The target is replication restart protein PriB from Haemophilus influenzae.

Target sequence: MLKSNLKIDNRFSVMGVVSQLPKRLKSPSGIEHCKFLLEHRSDQIESGFTRQAWLKMPVQISGNQLIEKTQSITVGSKILVVGFITSHKTQSGLCQLVLHAEQIEFID

Starting minibinder sequence: GESYFDESSIYFKPDATDEEIKEQISGWYEEPVAAVVRDGNNVYALFMFGDKVLGAVRYDFKKKKAKDYYNDEKNKKIKEKLLKLYKLQNQ

The two are predicted to dock like this:
Amino acid sequence: MLKSNLKIDNRFSVMGVVSQLPKRLKSPSGIEHCKFLLEHRSDQIESGFTRQAWLKMPVQISGNQLIEKTQSITVGSKILVVGFITSHKTQSGLCQLVLHAEQIEFID
Amino acid sequence: GESYFDESSIYFKPDATDEEIKEQISGWYEEPVAAVVRDGNNVYALFMFGDKVLGAVRYDFKKKKAKDYYNDEKNKKIKEKLLKLYKLQNQ
């Protein structure tokens, strides 16, 4: 058996518009987090038919080089975000999916 | 947007398990809690790197209040205490 596949892939990419003012949090460990909601709307082809896709993706940026880019993010910013997804528990105990950004590119 | 960043909302029943405390605090701060330690009427959720306590959240079951201990110099003494408790209770 070759050792070529030791990592389980988790890569998610979405383009959208920032729909809420980004929020910042600093944890007790001292790690900074920046969070915002990315709204995506598009027309996709599924089985030969047009299907409208609409989603609001929570995006989190944590303690990395990207934190500096968050200073320029505003409501209405059009960005492409690439990273990995995981579940986070909310205050109510419900799980939500969050995209942890590894790359952010501004569009336009 | 929601108010899960408001520490005044943190509440645990007296019989809350370590796992319940870890999950709730981890979700609250968007960062995994490494361990829970207990001291009298207090429980502490620890944020750690290796065997170093970086910060913590204390919940006082008697007062039903939480307090944050951030990773800074003024909290050095409490972080040393918490590391001792961690080693006694989790190893």
């Amino acid at each position: 058996m070759l050792k070529s596949n030791l990592k389980i892939d988790n890569r998610f990419s979405v383009m959208g518009v920032v729909s809420q003012l980004p929020k910042r949090l600093k944890s007790p460990s001292g790690i900074e987090h920046c969070k915002f909601l990315l709204e995506h709307r598009s027309d996709q082809i599924e089985s030969g038919f047009t299907r409208q896709a609409w989603l609001k993706m929570p995006v989190q940026i944590s303690g990395n080089q990207l934190i500096e880019k968050t200073q320029s993010i505003t409501v209405g910013s059009k960005i492409l975000v690439v990273g990995f997804i995981t579940s986070h528990k909310t205050q109510s105990g419900l799980c939500q999916l969050v995209l942890h950004a590894e790359q952010i590119e501004f569009i336009d | 947007g929601e108010s899960y960043f408001d520490e005044s909302s943190i509440y645990f029943k007296p019989d809350a398990t370590d796992e319940e405390i870890k999950e709730q605090i981890s979700g609250w701060y968007e960062e995994p809690v490494a361990a829970v330690v207990r001291d009298g009427n207090n429980v502490y959720a620890l944020f750690m790197f290796g065997d170093k306590v970086l910060g913590a959240v204390r919940y006082d079951f008697k007062k039903k209040k939480a307090k944050d201990y951030y990773n800074d110099e003024k909290n050095k003494k409490i972080k040393e205490k918490l590391l001792k408790l961690y080693k006694l209770q989790n190893q």

All structures and effects on binding described here are computed predictions, not laboratory measurements.

The first mutant combines E30Y, in a binder loop, with I68 in place of D68 (D68I) on strand 4. Neither old residue has assignable contacts, since the starting design cannot be placed reliably on the target. The predicted effect is positive, and this becomes the running best. Y30 lies against target K35, Q60, H88 and V98, with a backbone hydrogen bond to Q60 and another hydrogen bond to Q96, while I68 meets target P28. Trading two carboxylates for more easily buried groups may help, though their shares cannot be separated.

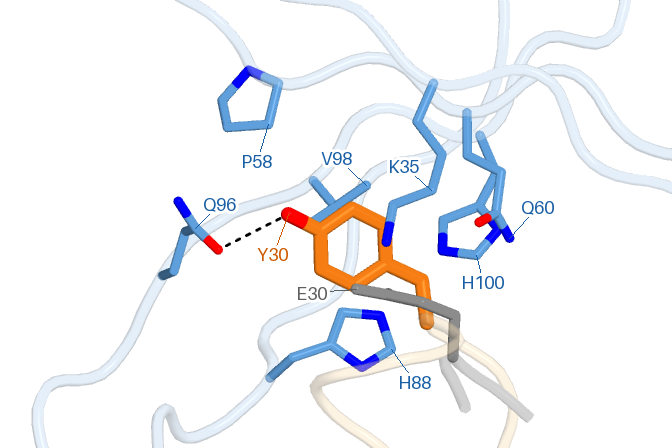
E30Y beside target K35, Q60, H88, Q96 and V98, with the old side chain gray, the new one orange and target residues blue. These views use one predicted model apiece and draw its polar contacts as dashes; the text goes by what most predictions agree on, which may be fewer bonds.

Next come A56W on strand 3 and N71H in a loop. A56 grazes target P28, while N71 hydrogen bonds to the backbone of target P28 and S29 and rests on S29. The pair has a negative predicted effect and is dropped. No dependable pose remains, perhaps because tryptophan crowds the target loop or histidine cannot reproduce asparagine's bonding geometry.

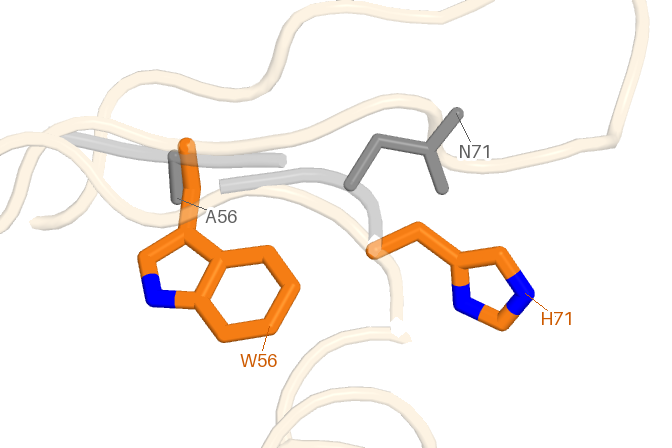
N71H and A56W, with the old binder superimposed on the new pose.

Y11L changes a loop tyrosine that only brushes target Q91. The predicted effect is neutral, so Y11 stays. L11 makes a backbone hydrogen bond to Q91, and binder Y4 reaches target R24 and L25. However, binder Y30 loses its hydrogen bonds and Y70 leaves target P28, so gains and losses may cancel.

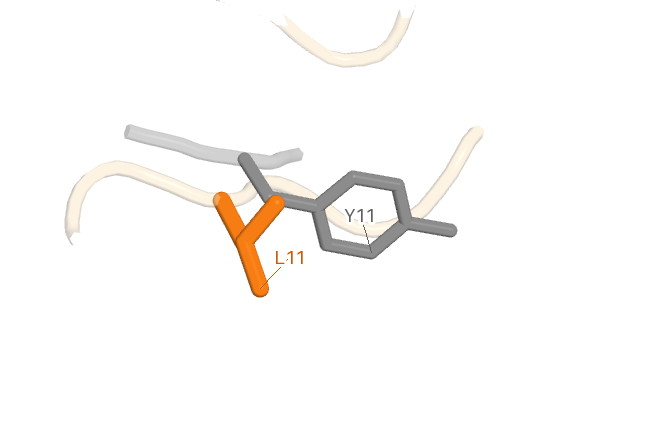
The Y11L replacement in the binder.

S3V and Y70F alter loop residues: S3 is marginally in touch with target K23, and Y70 lies along target K26, S27 and P28. The prediction hardly moves, and neither is kept. V3 contacts K23 and pairs its backbone with target R24, which also forms a salt bridge with binder E2. F70 keeps the tyrosine's partners, suggesting that this packing does not need the hydroxyl.

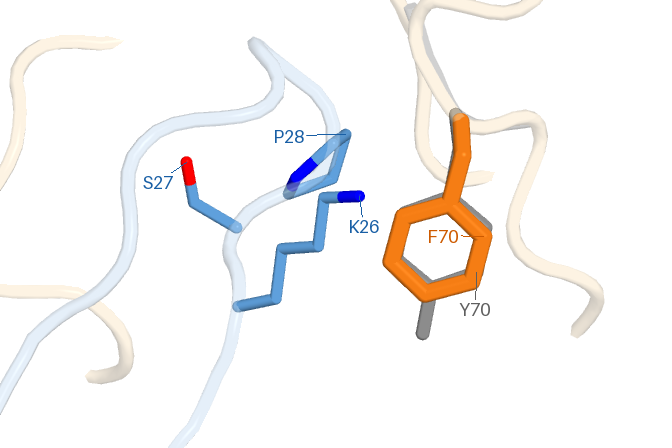
Y70F beside target K26, S27 and P28.

In the mutant with E23Y and I68Y, the old helix 1 glutamate forms a salt bridge with target K89, and the old isoleucine sits on target P28. Here the predicted effect is strongly negative. The binder no longer settles into a credible position. Loss of the charge pair, an oversized ring at P28, or both could be responsible.

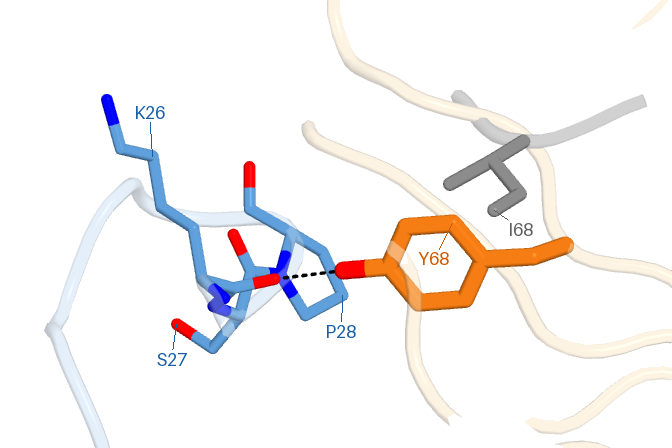
I68Y with target K26, S27 and P28.

Y30D and Y70P remove two binder rings, one from the patch around target K35 and Q60, the other from target K26, S27 and P28. The predicted effect is negative, and the running best stands. Again the pose is uncertain. Aspartate is costly to bury and proline restricts the backbone, so either could disturb the fit.

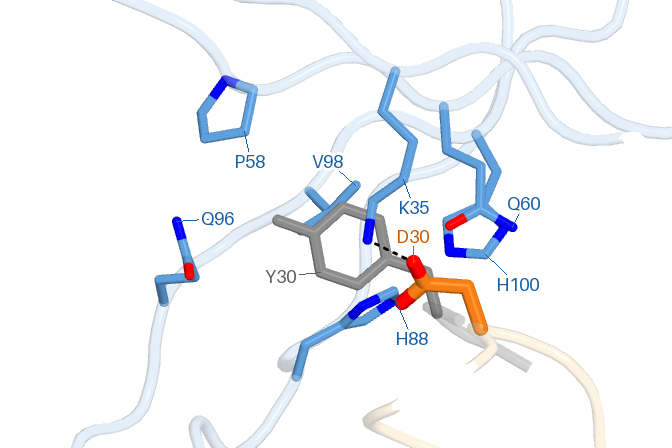
Y30D among target K35, Q60, H88, Q96 and V98.

S3V is now paired with W28Y on helix 1. S3 skims target K23, and W28 makes a backbone hydrogen bond to target K35. Together they have a positive predicted effect, and both enter the running best. V3 has no persistent partner and Y28 only grazes target L25 and Q91, so their own contacts do not explain the gain. Binder Y30 now lies against target L25, H33, K35 and Q60, hinting at a shift in how the binder sits.

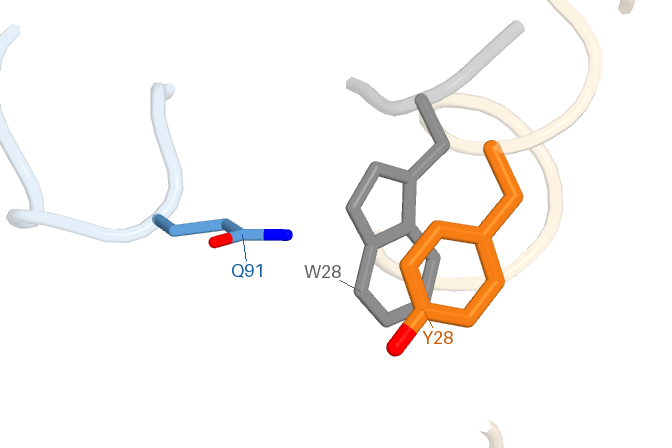
W28Y near target Q91.

E2W replaces a glutamate in the binder's N-terminal loop that lightly touches target P22 and R24. Its predicted effect is negative. Yet W2 packs against target R24, L25, E32 and I67, and binder Y4, Y28 and Y29 also gain contacts. These do not account for the decline, and they show that a larger interface need not be a better one.

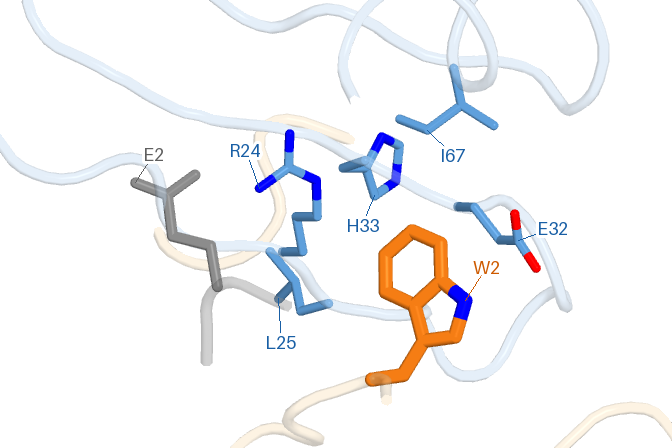
E2W with target R24, L25, E32, H33 and I67, the old binder overlaid on the new pose.

Consider Y4F with Y70R, both in loops. Y4 scarcely reaches target K23, whereas Y70 rests on target S27 and P28. The predicted effect comes out negative. F4 settles on target R24 and L25, but R70 only skims the loop around P28. Binder Y30 also trades its backbone hydrogen bond to target Q60 for a hydrogen bond to K35. Poorer packing at P28 is one plausible cost.

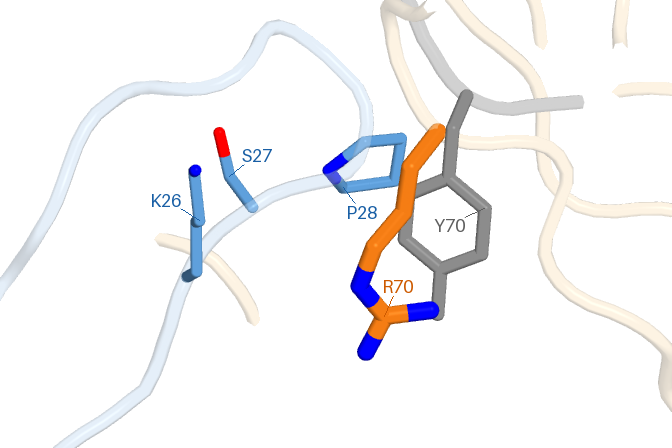
Y70R beside target K26, S27 and P28.

Y69M, on strand 4, and Y70V change neighbouring tyrosines. Y69 brushes target P28, and Y70 covers S27 and P28. This mutant is negative in predicted effect. Both new side chains make only glancing contact with P28, binder N71 loses its hydrogen bonds to target P28 and S29, and Y30 loses its bond to target Q60. New contacts from binder F5 to target K23 and K35 apparently cannot compensate.

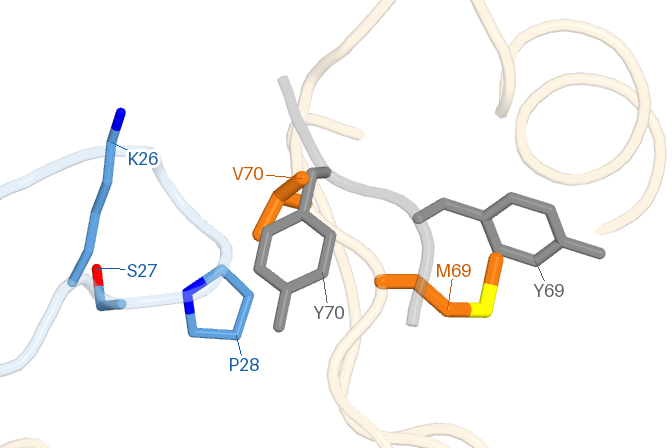
Y70V and Y69M with target K26, S27 and P28.

S8D, in a loop, and D39E, on strand 1, replace residues with no lasting target contact. Their predicted effect is neutral, and they are not carried forward. The new side chains also stay off the target, which probably explains the indifference, although contacts shift elsewhere, including a new salt bridge from binder E2 to target K26.

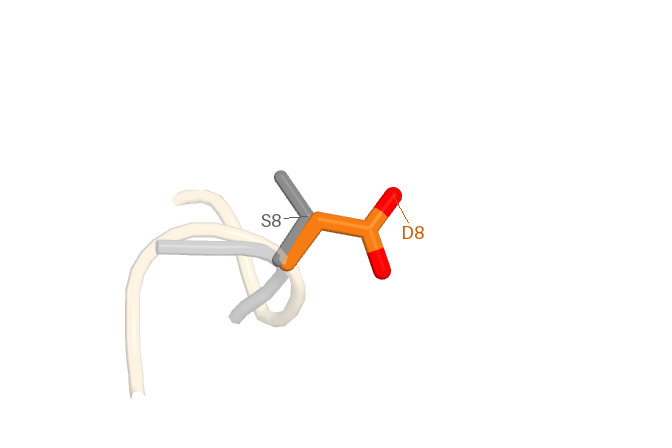
S8D, with the old binder superimposed on the new pose.

V3I comes with Y29P on helix 1. V3 has no regular partner, and Y29 leans on target S27 and P28. The predicted effect is probably negative, so the running best is retained. I3 packs along target R24, L25 and K26, and P29 keeps the tyrosine's partners. However, binder E31 loses its hydrogen bond to target H33 and binder F47 leaves target S29, possibly because proline distorts the helix end.

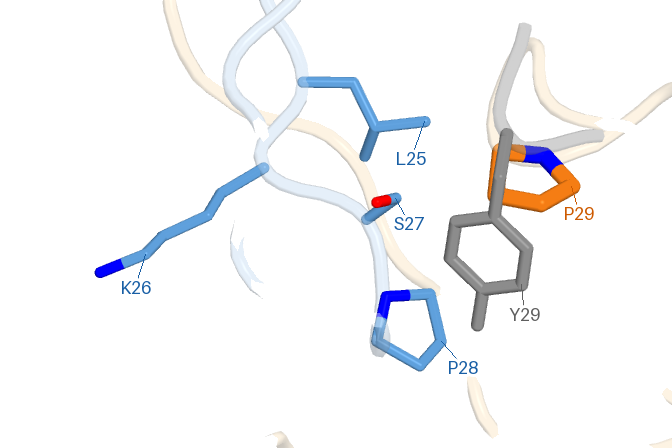
Y29P beside target L25, K26, S27 and P28.

Y30D and E31D place adjacent aspartates in a binder loop. Y30 contacts target L25, H33, K35 and Q60, while E31 hydrogen bonds to target S27, S29 and H33. A negative effect is predicted. D30 bonds to H33 and Q60 but gives up L25 and K35, and the shorter D31 holds S27 and S29 without reaching H33. Added charge at position 30 or lost reach at 31 could each matter.

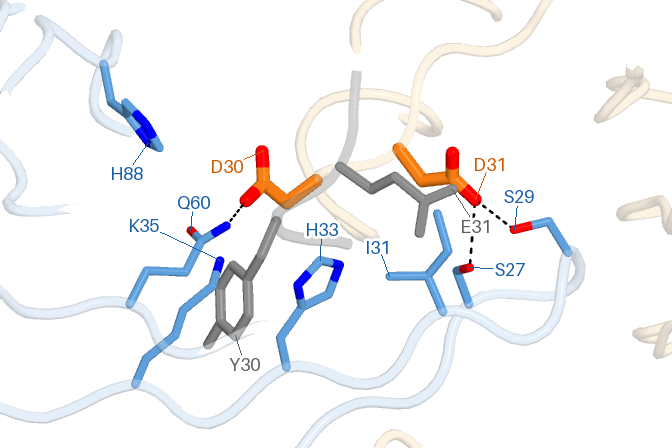
Y30D and E31D among target S27, S29, H33, K35 and Q60.

Y30G alone removes the side chain that meets target L25, H33, K35 and Q60. The predicted effect is neutral, and tyrosine is retained. G30 loses the packing but preserves the backbone hydrogen bond to Q60, while binder V3 and F5 gain contacts with target L21, K23 and R24. The ring therefore seems dispensable, at least when the N-terminus can compensate.

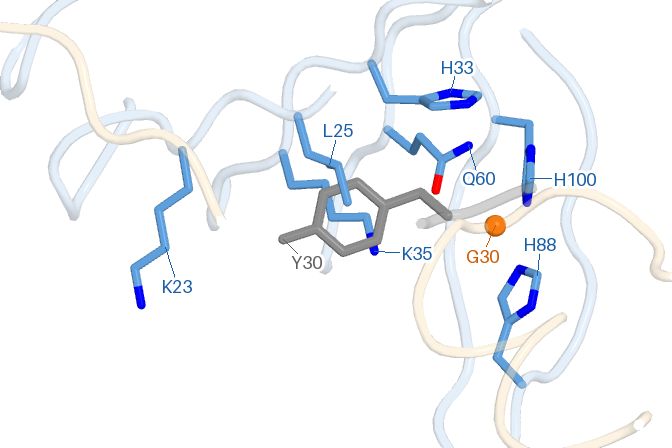
Y30G with target L25, H33, K35 and Q60.

K52E on strand 3 and K64E on strand 4 reverse the charges of lysines that have no stable contact with the target. For this pair the predicted effect is negative. Neither glutamate engages the target, and contacts gained elsewhere offer no explanation. Overall charge or the binder's own fold may be involved.

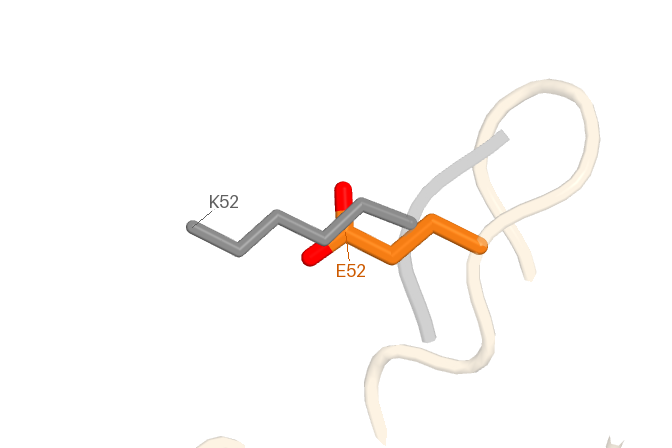
The K52E replacement in the binder.

Y30Q puts a flexible amide in place of the ring lying on target L25, H33, K35 and Q60. The replacement has a negative predicted effect. Q30 still touches Q60 but hydrogen bonds to target H88 and H100 instead, while binder F47 and Y70 lose target S29 and P28, respectively. Since glycine is tolerated, the likelier problem is that new polar partners pull the binder out of position.

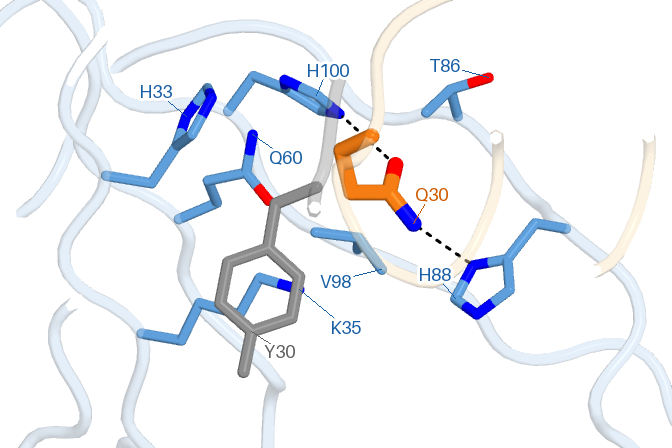
Y30Q among target H33, K35, Q60, H88 and H100.

E2Y revisits the loop glutamate that grazes target P22 and R24. The predicted effect is positive, and Y2 joins the running best. The ring lies on R24, and binder G1 and V3 both form backbone hydrogen bonds with that arginine's backbone, although Y70 leaves target S27. Tryptophan also touches R24 yet fares worse, so the benefit may come from a ring that lets the neighbouring backbone line up.

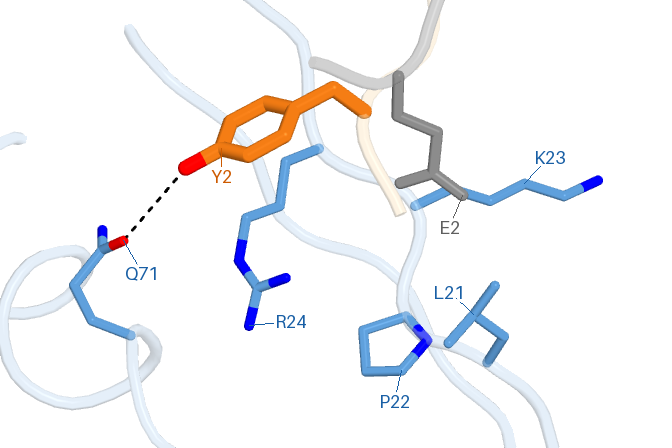
E2Y beside target L21, P22, K23, R24 and Q71.

F5E and Y70R put charges in place of loop aromatics that rest on target L25 and P28, respectively. The effect is predicted to be negative. E5 forms a salt bridge with target K23, but R70 makes only faint contact, binder G1 loses its bond to target R24, and binder V3 leaves K23. The charge pair seemingly does not repay these losses.

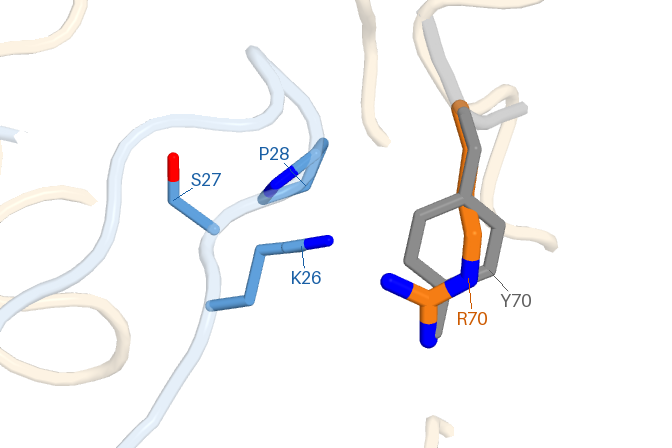
Y70R with target K26, S27 and P28.

The best design overall carries E2Y, S3V, W28Y, E30Y and D68I. Their combined predicted effect is strongly positive relative to the start, and the modelled interface is moderately confident.

Final sequence: GYVYFDESSIYFKPDATDEEIKEQISGYYYEPVAAVVRDGNNVYALFMFGDKVLGAVRYDFKKKKAKIYYNDEKNKKIKEKLLKLYKLQNQ

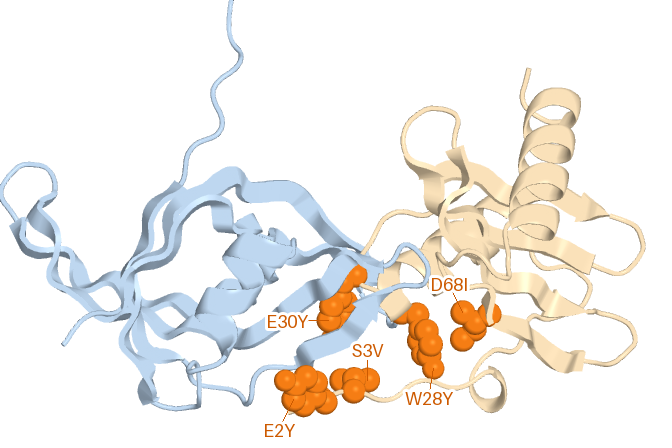
The final complex, with the target pale blue, the binder pale orange and side chains that differ from the start as orange spheres.

The predictions favor a binder that surrounds the target loop at S27, P28 and S29. Binder Y29, F47, L54, I68 and Y70 supply aromatic and aliphatic packing there, N71 bonds to the target backbone, and E31 is long enough to reach target S27, S29 and H33. Phenylalanine appears acceptable at position 70, whereas every mutant with arginine, valine or proline there fares worse, always alongside another replacement.

Along target P22 to L25, the predictions favor backbone pairing by binder G1 and V3, tyrosine rather than glutamate or tryptophan at position 2, and probably a hydrophobic residue at position 5. Binder position 30, facing target Q60, accepts tyrosine or glycine, while glutamine and the mutants containing aspartate do worse. Binder E23 supplies an acidic partner for target K89.

With the caution that these changes come in pairs, the predictions also argue against extra bulk at binder positions 56 and 68 and against reversing the charges at 52 and 64. Above all, they favor preserving the fit around target P28 and S29 over simply adding contacts.